# Mutations in a minibinder against a DUF1844 domain-containing protein

The target is a DUF1844 domain-containing protein from unclassified Candidatus Omnitrophota, possibly a single domain of it: MVEETGLPEPTFAAFLSSLSMQAMMALGELPIPGTNQRREDLEQARYLIDTLGLLQQKTQGNLTPEESQFLENALYELRMRYTQRLQASIPPPPGEPRR

The starting binder has 89 residues: SELFELFNILAFSGLPFREVMAAVILQASIRGPEDPGDRAARRRAARRALRLAERALRRGAFGPDPERRRRARRRLRRLIRLARRVLRQ

Predicted starting complex, target first:
Amino acid sequence: MVEETGLPEPTFAAFLSSLSMQAMMALGELPIPGTNQRREDLEQARYLIDTLGLLQQKTQGNLTPEESQFLENALYELRMRYTQRLQASIPPPPGEPRR
Amino acid sequence: SELFELFNILAFSGLPFREVMAAVILQASIRGPEDPGDRAARRRAARRALRLAERALRRGAFGPDPERRRRARRRLRRLIRLARRVLRQ
């Protein structure tokens, strides 16, 4: 959906940017729009990142070099951060010291 | 929004994606509400944002489109001013 005022034509670049930022919000790295709060939702983050992966698959061979490079870089970085956040969310078992 | 505009302008201007993500995250951290007693975290974000934006500007051109290049440089300079304001207060 295009914003009503002052917006350019919708482009695939803007769409990919929007999804990437939504993934960053779900990773807890950016505040939720309309609030000053950050909330980590790793299930939603995984879904959004997987959606970008699906888009890469379905658009294979039909992207500009810039669009293709953006998707490759976004998926690499977002997946790495998802893994880091997931590992940080697993507490150690009770009664064992942290390693 | 301001963060989306920053992301979109920088993401397709030739800046490495990791740096685009960092710039947006750092600007959000600098502008967001400060947790009580966590002034140090805000100042750390400001120092990182300053270094990132200054390096990006020194690196030079941000792709072939002069208008996108001007907008990208303007946004990085704005981030520098914001970071300096935090560090000088």

The target site comprises helical residues from Ala13 to Met24 and from Glu66 to Arg81, together with loop residues from Glu29 to Arg38. The binder faces it with helices 1 and 2. All structures and binding effects here are computational inferences, not observations. Mutations always refer to the binder, and each variant is built on and compared with the baseline, the best design so far.

## p.Phe7His and p.Phe12Leu

In this model, p.Phe7His with p.Phe12Leu appears to leave the binder far worse at binding. In baseline helix 1, Phe7 lies against target Ser17, Ser20, Met21, Met24 and Phe70, and Phe12 against target Ala13, Glu66 and Phe70. The variant cannot be placed reliably, so its contacts are unknown. Histidine adds polarity and leucine removes a ring, either of which could weaken the packing around target Phe70.

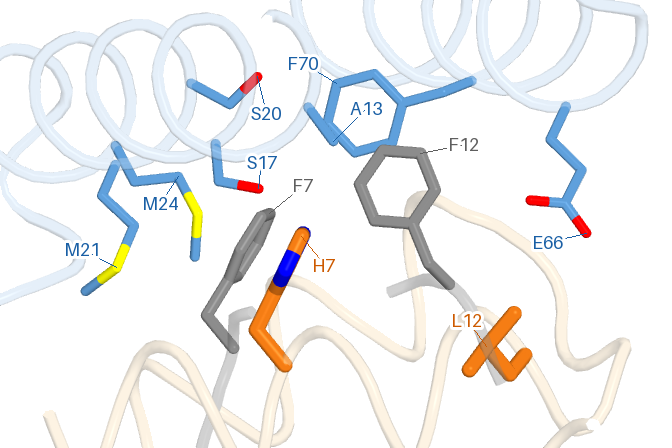
p.Phe7His and p.Phe12Leu are overlaid on the baseline pose near target Ser17, Met21 and Phe70, with old side chains gray, new ones orange and target residues blue. The close-ups each come from a single predicted structure, whose polar contacts are dashed; a bond that most other predictions lack is treated as absent in the text.

## p.Phe7Met and p.Met21Gln

For p.Phe7Met with p.Met21Gln, predicted binding moves sharply downward. Binder Met21, in helix 2, originally touches target Met24, Glu77 and Arg81. Again no dependable pose emerges. Losing the rigid Phe7 ring and making position 21 polar may each cost hydrophobic contact.

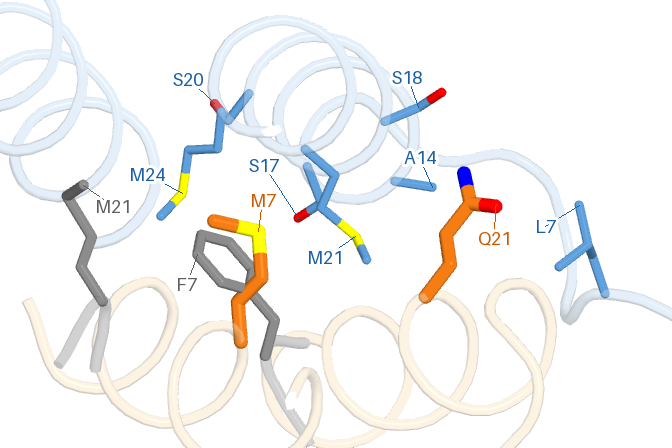
p.Phe7Met and p.Met21Gln are shown with target residues including Ser17, Met21 and Met24.

## p.Ala56Val and p.Arg75Gln

With p.Ala56Val and p.Arg75Gln, the modelled interaction is reinforced. Neither position, in helices 3 and 4 respectively, touches the target consistently before or after mutation. Binder Phe17 gains a contact with target Leu78. An indirect effect on helix packing is possible, but the contacts do not establish a cause. Both mutations enter the baseline.

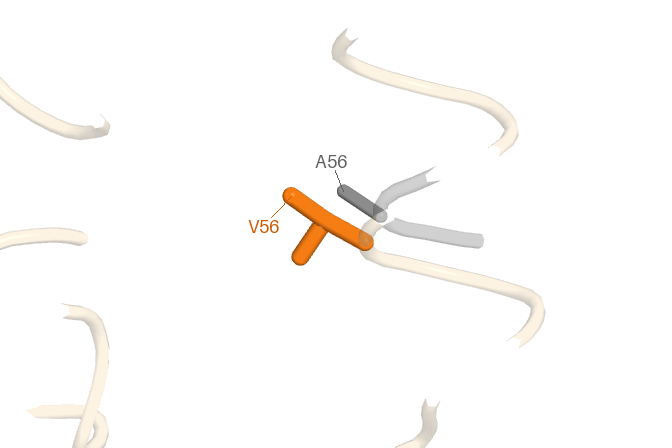
p.Ala56Val is shown, with no target residue near enough to draw.

## p.Ile25Tyr and p.Pro33Asn

The binder carrying p.Ile25Tyr and p.Pro33Asn is predicted to bind less well. In helix 2, Ile25 rests on target Met24 and Glu29, whereas the larger tyrosine meets target Arg38 instead. In the following loop, Asn33 loses the contact proline makes with target Asn36. Displaced packing and a more flexible loop are both plausible costs.

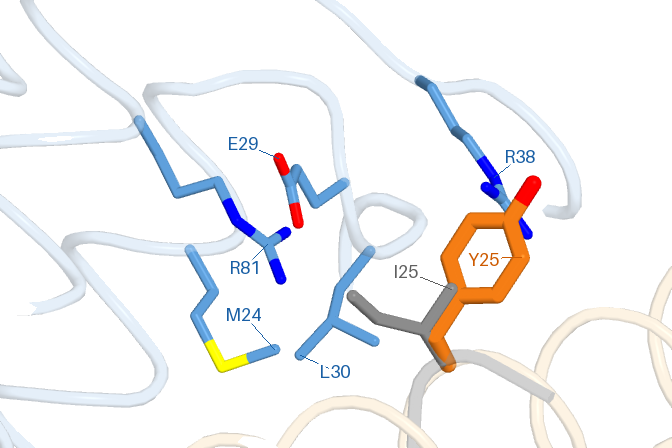
p.Ile25Tyr is shown with target Met24, Glu29, Leu30, Arg38 and Arg81.

## p.Leu3Trp and p.Phe4Asp

Combining p.Leu3Trp with p.Phe4Asp sends computed binding steeply down. In helix 1, Leu3 only grazes target Met21, while Trp3 engages target Met21 and Pro31. However, Phe4 covers target Ala14, Ser17, Ser18 and Met21, and Asp4 merely brushes the methionine. Packing also disappears between binder Phe7, Asn8 and Pro33 and target Met24, Ser17 and Asn36, respectively. A short, charged side chain probably cannot replace the ring on this uncharged surface.

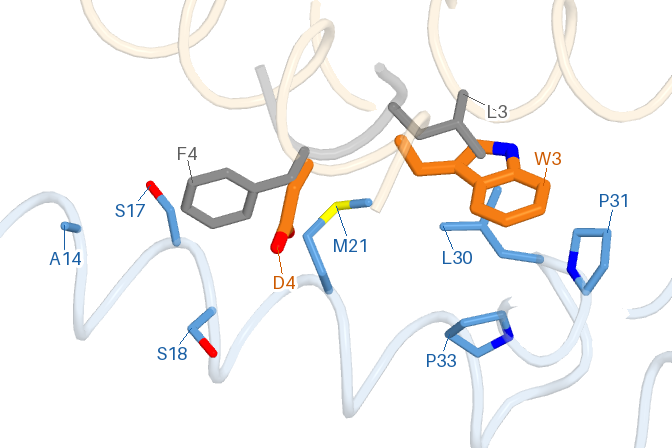
p.Phe4Asp and p.Leu3Trp are shown with target residues including Ser17, Ser18, Met21 and Pro31.

## p.Phe7Leu and p.Ile25Arg

Under p.Phe7Leu and p.Ile25Arg, the predicted interaction is severely undermined. Leu7 retains target Ser17 and Met21 but no longer reaches target Ser20, Met24 or Phe70. Arg25 trades the isoleucine's packing for a salt bridge with target Glu29. That charge pair apparently fails to compensate for the nonpolar contact lost at both positions.

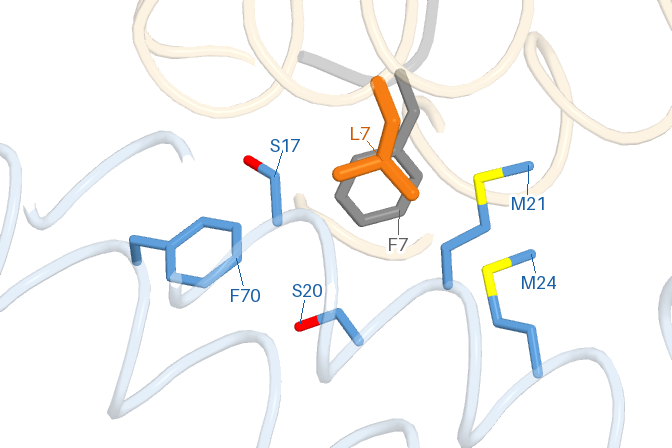
p.Phe7Leu is shown with target Ser17, Ser20, Met21, Met24 and Phe70.

## p.Phe12Met and p.Ile25Leu

In the model, p.Phe12Met with p.Ile25Leu makes a much weaker binder. Baseline Phe12 contacts target Ala13, Glu66, Glu67 and Phe70, but Met12 keeps only a glancing contact with the alanine. Binder Asn8 also stops packing against target Ser17. Leu25 preserves the isoleucine's contacts and adds target Leu30, so the missing ring is the likelier cause.

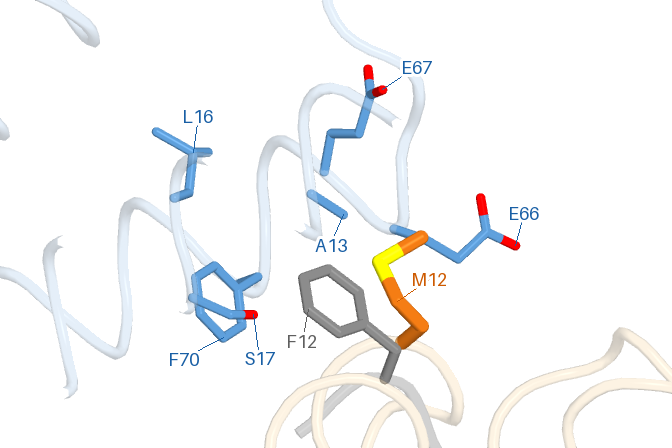
p.Phe12Met is shown with target residues including Ala13, Glu66, Glu67 and Phe70.

## p.Leu3Ile and p.Pro33Leu

The expected trend in binding for p.Leu3Ile with p.Pro33Leu is downward. Ile3 sits more firmly against target Met21 than leucine does, while Leu33 loses the contact with target Asn36. Both the polar asparagine and the nonpolar leucine give up this contact, which suggests a role for proline's backbone constraint.

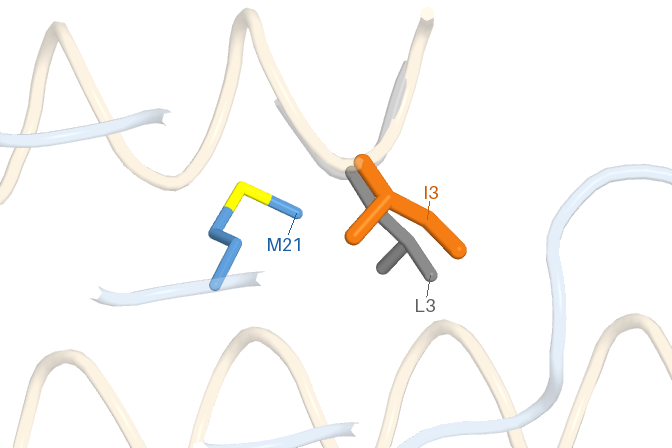
p.Leu3Ile is shown with target Met21.

## p.Met21Val and p.Gly32Ala

As a result of p.Met21Val and p.Gly32Ala, the computed interaction is strengthened. Val21 keeps target Met24 but relinquishes the methionine's contacts with target Glu77, Leu78 and Arg81. In the loop, Gly32 has no persistent contact, whereas Ala32 nestles against target Pro31 and Asn36 and forms a backbone hydrogen bond with target Arg38. Binder Glu34 also reaches that arginine.

Binder Phe12, Phe17 and Pro33 lose packing against target Glu67, Leu78 and Asn36, respectively. Alanine's added methyl group and lower flexibility may seat the loop well enough to outweigh these losses, although neither mutation is tested alone. Both join the baseline.

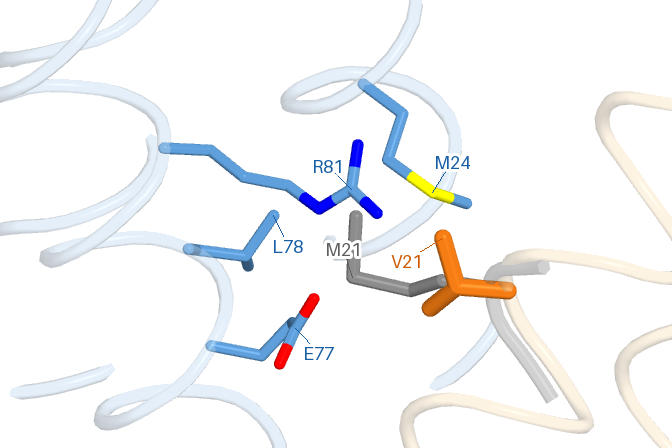
p.Met21Val is shown with target Met24, Glu77, Leu78 and Arg81.

## p.Val21Gln and p.Ala32Gln

With p.Val21Gln and p.Ala32Gln, the binder appears far worse at binding in this model. Gln21, like valine, touches target Met24. Gln32 keeps target Asn36 but loses target Pro31 and the hydrogen bond to target Arg38, suggesting that it is too long for this spot. Binder Phe17 and Arg18 gain packing against target Leu78 and Glu77, respectively, without rescuing the variant.

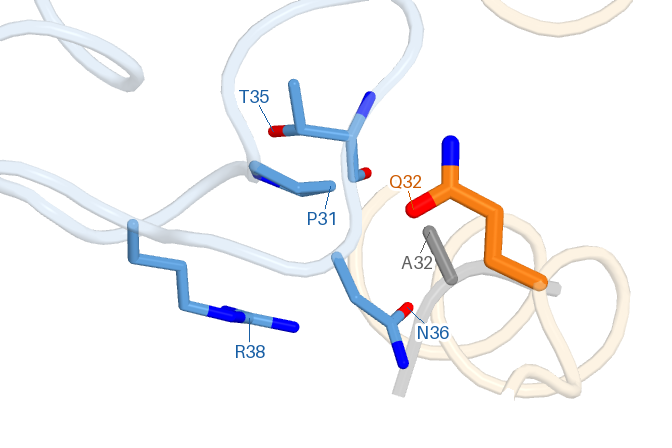
p.Ala32Gln is shown with target Pro31, Thr35, Asn36 and Arg38.

## p.Leu3Val and p.Phe12His

Predicted binding declines for p.Leu3Val with p.Phe12His. Leu3 now rests on target Met21 and Leu30, which the shorter valine scarcely reaches. His12 retains target Ala13 and Phe70, loses target Glu66 and hydrogen-bonds to target Ser17. Binder Phe4 loses target Ala14, and binder Asn8 its packing on target Ser17. Keeping a ring at position 12 may explain why the decline is milder than in the leucine and methionine variants, though the accompanying mutations differ.

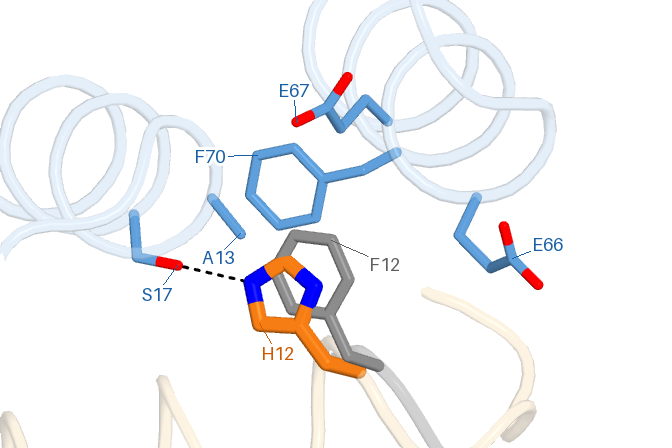
p.Phe12His is shown with target Ala13, Ser17, Glu66, Glu67 and Phe70.

## p.Phe4Met and p.Arg18Phe

Owing to p.Phe4Met and p.Arg18Phe, the modelled interaction is greatly weakened. In the baseline, Phe4 spans target Ala14, Ser17, Ser18 and Met21, while Arg18, in helix 2, lightly touches target Glu77. No reliable pose is obtained. The pair removes both a broad ring contact and a positive charge near an acidic residue, and either could matter.

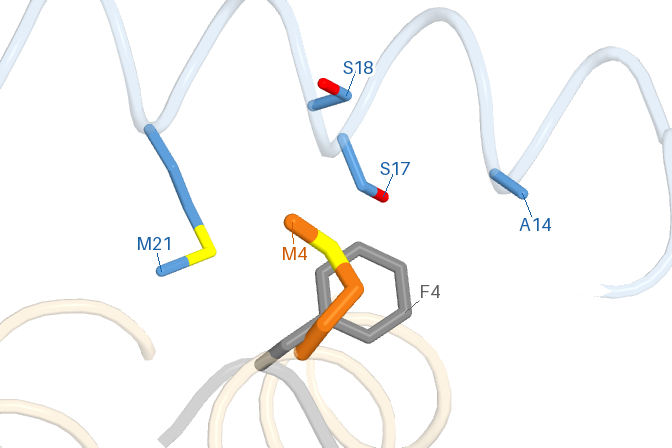
p.Phe4Met is shown with target Ala14, Ser17, Ser18 and Met21.

## p.Arg18Phe and p.Val24Met

The model indicates that p.Arg18Phe with p.Val24Met leaves the binder much poorer at binding. Baseline Val24, in helix 2, sits against target Leu30, where a longer methionine might crowd the interface. The variant's placement is too uncertain to confirm this. Its recurrence with Phe18 also raises the possibility that Arg18 matters despite its faint contact with target Glu77.

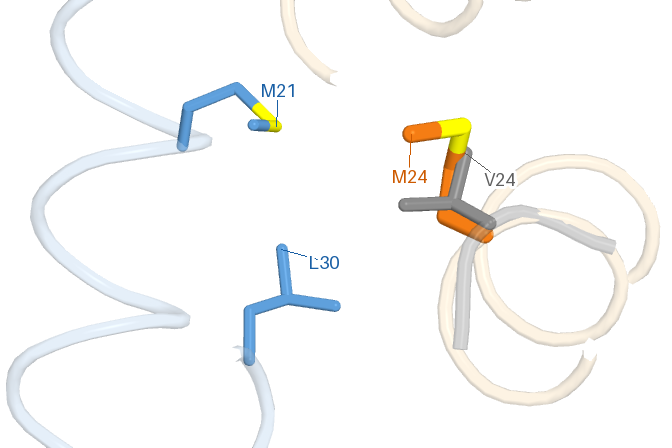
p.Val24Met is shown with target Met21 and Leu30.

## p.Phe7Met and p.Glu34Met

For p.Phe7Met with p.Glu34Met, the direction of computed binding is strongly downward. Met7 keeps the ring's contacts with target Ser17, Met21 and Phe70 but loses target Ser20, and binder Asn8 loses its packing on target Ser17. In the loop, Met34 drops the glutamate's contact with target Arg38. Poorer filling at position 7 and the loss of a complementary charge may both contribute.

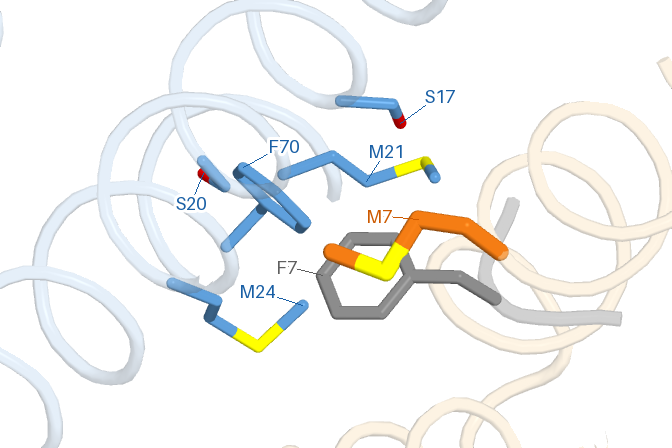
p.Phe7Met is shown with target Ser17, Ser20, Met21, Met24 and Phe70.

## p.Phe4His and p.Pro33Ala

Following p.Phe4His and p.Pro33Ala, the predicted interaction is heavily undermined. His4 holds only target Met21, giving up target Ala14, Ser17 and Ser18. Ala33 loses the backbone hydrogen bond that Pro33 makes with target Asn36. Binder Ala32 no longer packs against target Pro31 or Asn36, nor binder Asn8 against target Ser17. The smaller, polar ring and the less constrained loop seem to loosen both ends of the interface.

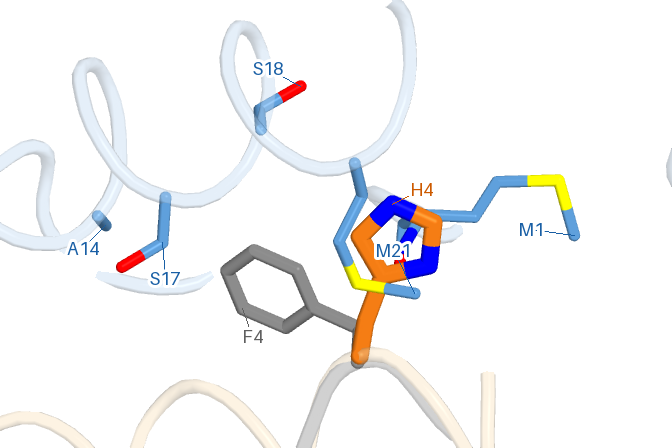
p.Phe4His is shown with target residues including Ala14, Ser17, Ser18 and Met21.

## p.Glu5Val and p.Arg18Ile

In this model, p.Glu5Val with p.Arg18Ile appears to make binding far weaker. Glu5, in helix 1, has no lasting target contact, and Arg18 only skims target Glu77. The variant lacks a trustworthy pose, and these sparse contacts do not explain so large a drop. Replacing charged residues with β-branched hydrophobic ones could disturb the helices or their electrostatic match to the target.

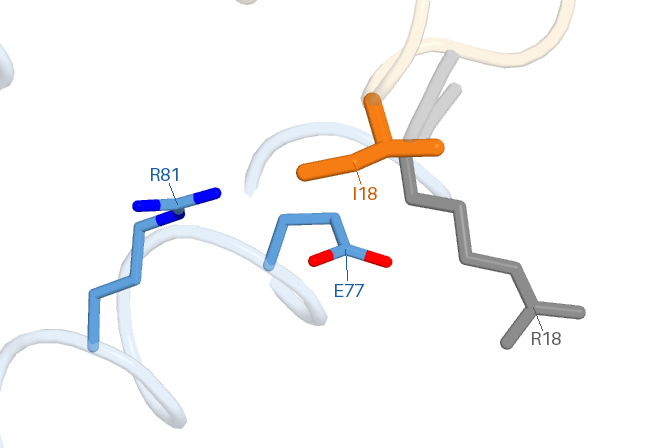
p.Arg18Ile is shown with target Glu77 and Arg81.

## Final design and interface preferences

The best design carries p.Met21Val, p.Gly32Ala, p.Ala56Val and p.Arg75Gln. It is predicted to bind far better than the starting binder, with a confidently modelled interface.

Its sequence is: SELFELFNILAFSGLPFREVVAAVILQASIRAPEDPGDRAARRRAARRALRLAERVLRRGAFGPDPERRRRARRQLRRLIRLARRVLRQ

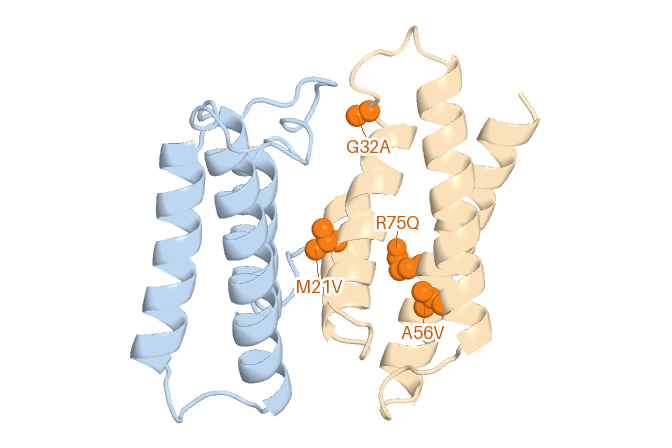
The final complex shows the target in pale blue, the binder in pale orange and side chains that differ from the start as orange spheres.

Because every variant pairs mutations, preferences at single positions remain inferences. The predictions favor large, nonpolar rings on binder helix 1: Phe4 over target Ala14, Ser17, Ser18 and Met21, Phe7 between target Met21 and Phe70, and Phe12 against target Ala13, Glu66 and Phe70. Leu3 adds packing, and Asn8 hydrogen-bonds to target Ser17. Binder Ala11 and Phe17, neither of them varied, also contact target Phe70.

On helix 2, the predictions favor compact hydrophobic residues, with Val21 against target Met24 and Val24 against target Leu30, and retention of Ile25 and the positive Arg18. The binder loop appears best served by a small Ala32, a rigid Pro33 and an acidic Glu34, which together engage target Pro31, Asn36 and Arg38.

The predictions disfavor polar or aliphatic replacements for Phe4, Phe7 and Phe12, hydrophobic residues at position 18, glutamine at positions 21 and 32, and removal of Pro33. A new salt bridge or hydrogen bond does not appear to repay lost packing in the variants examined.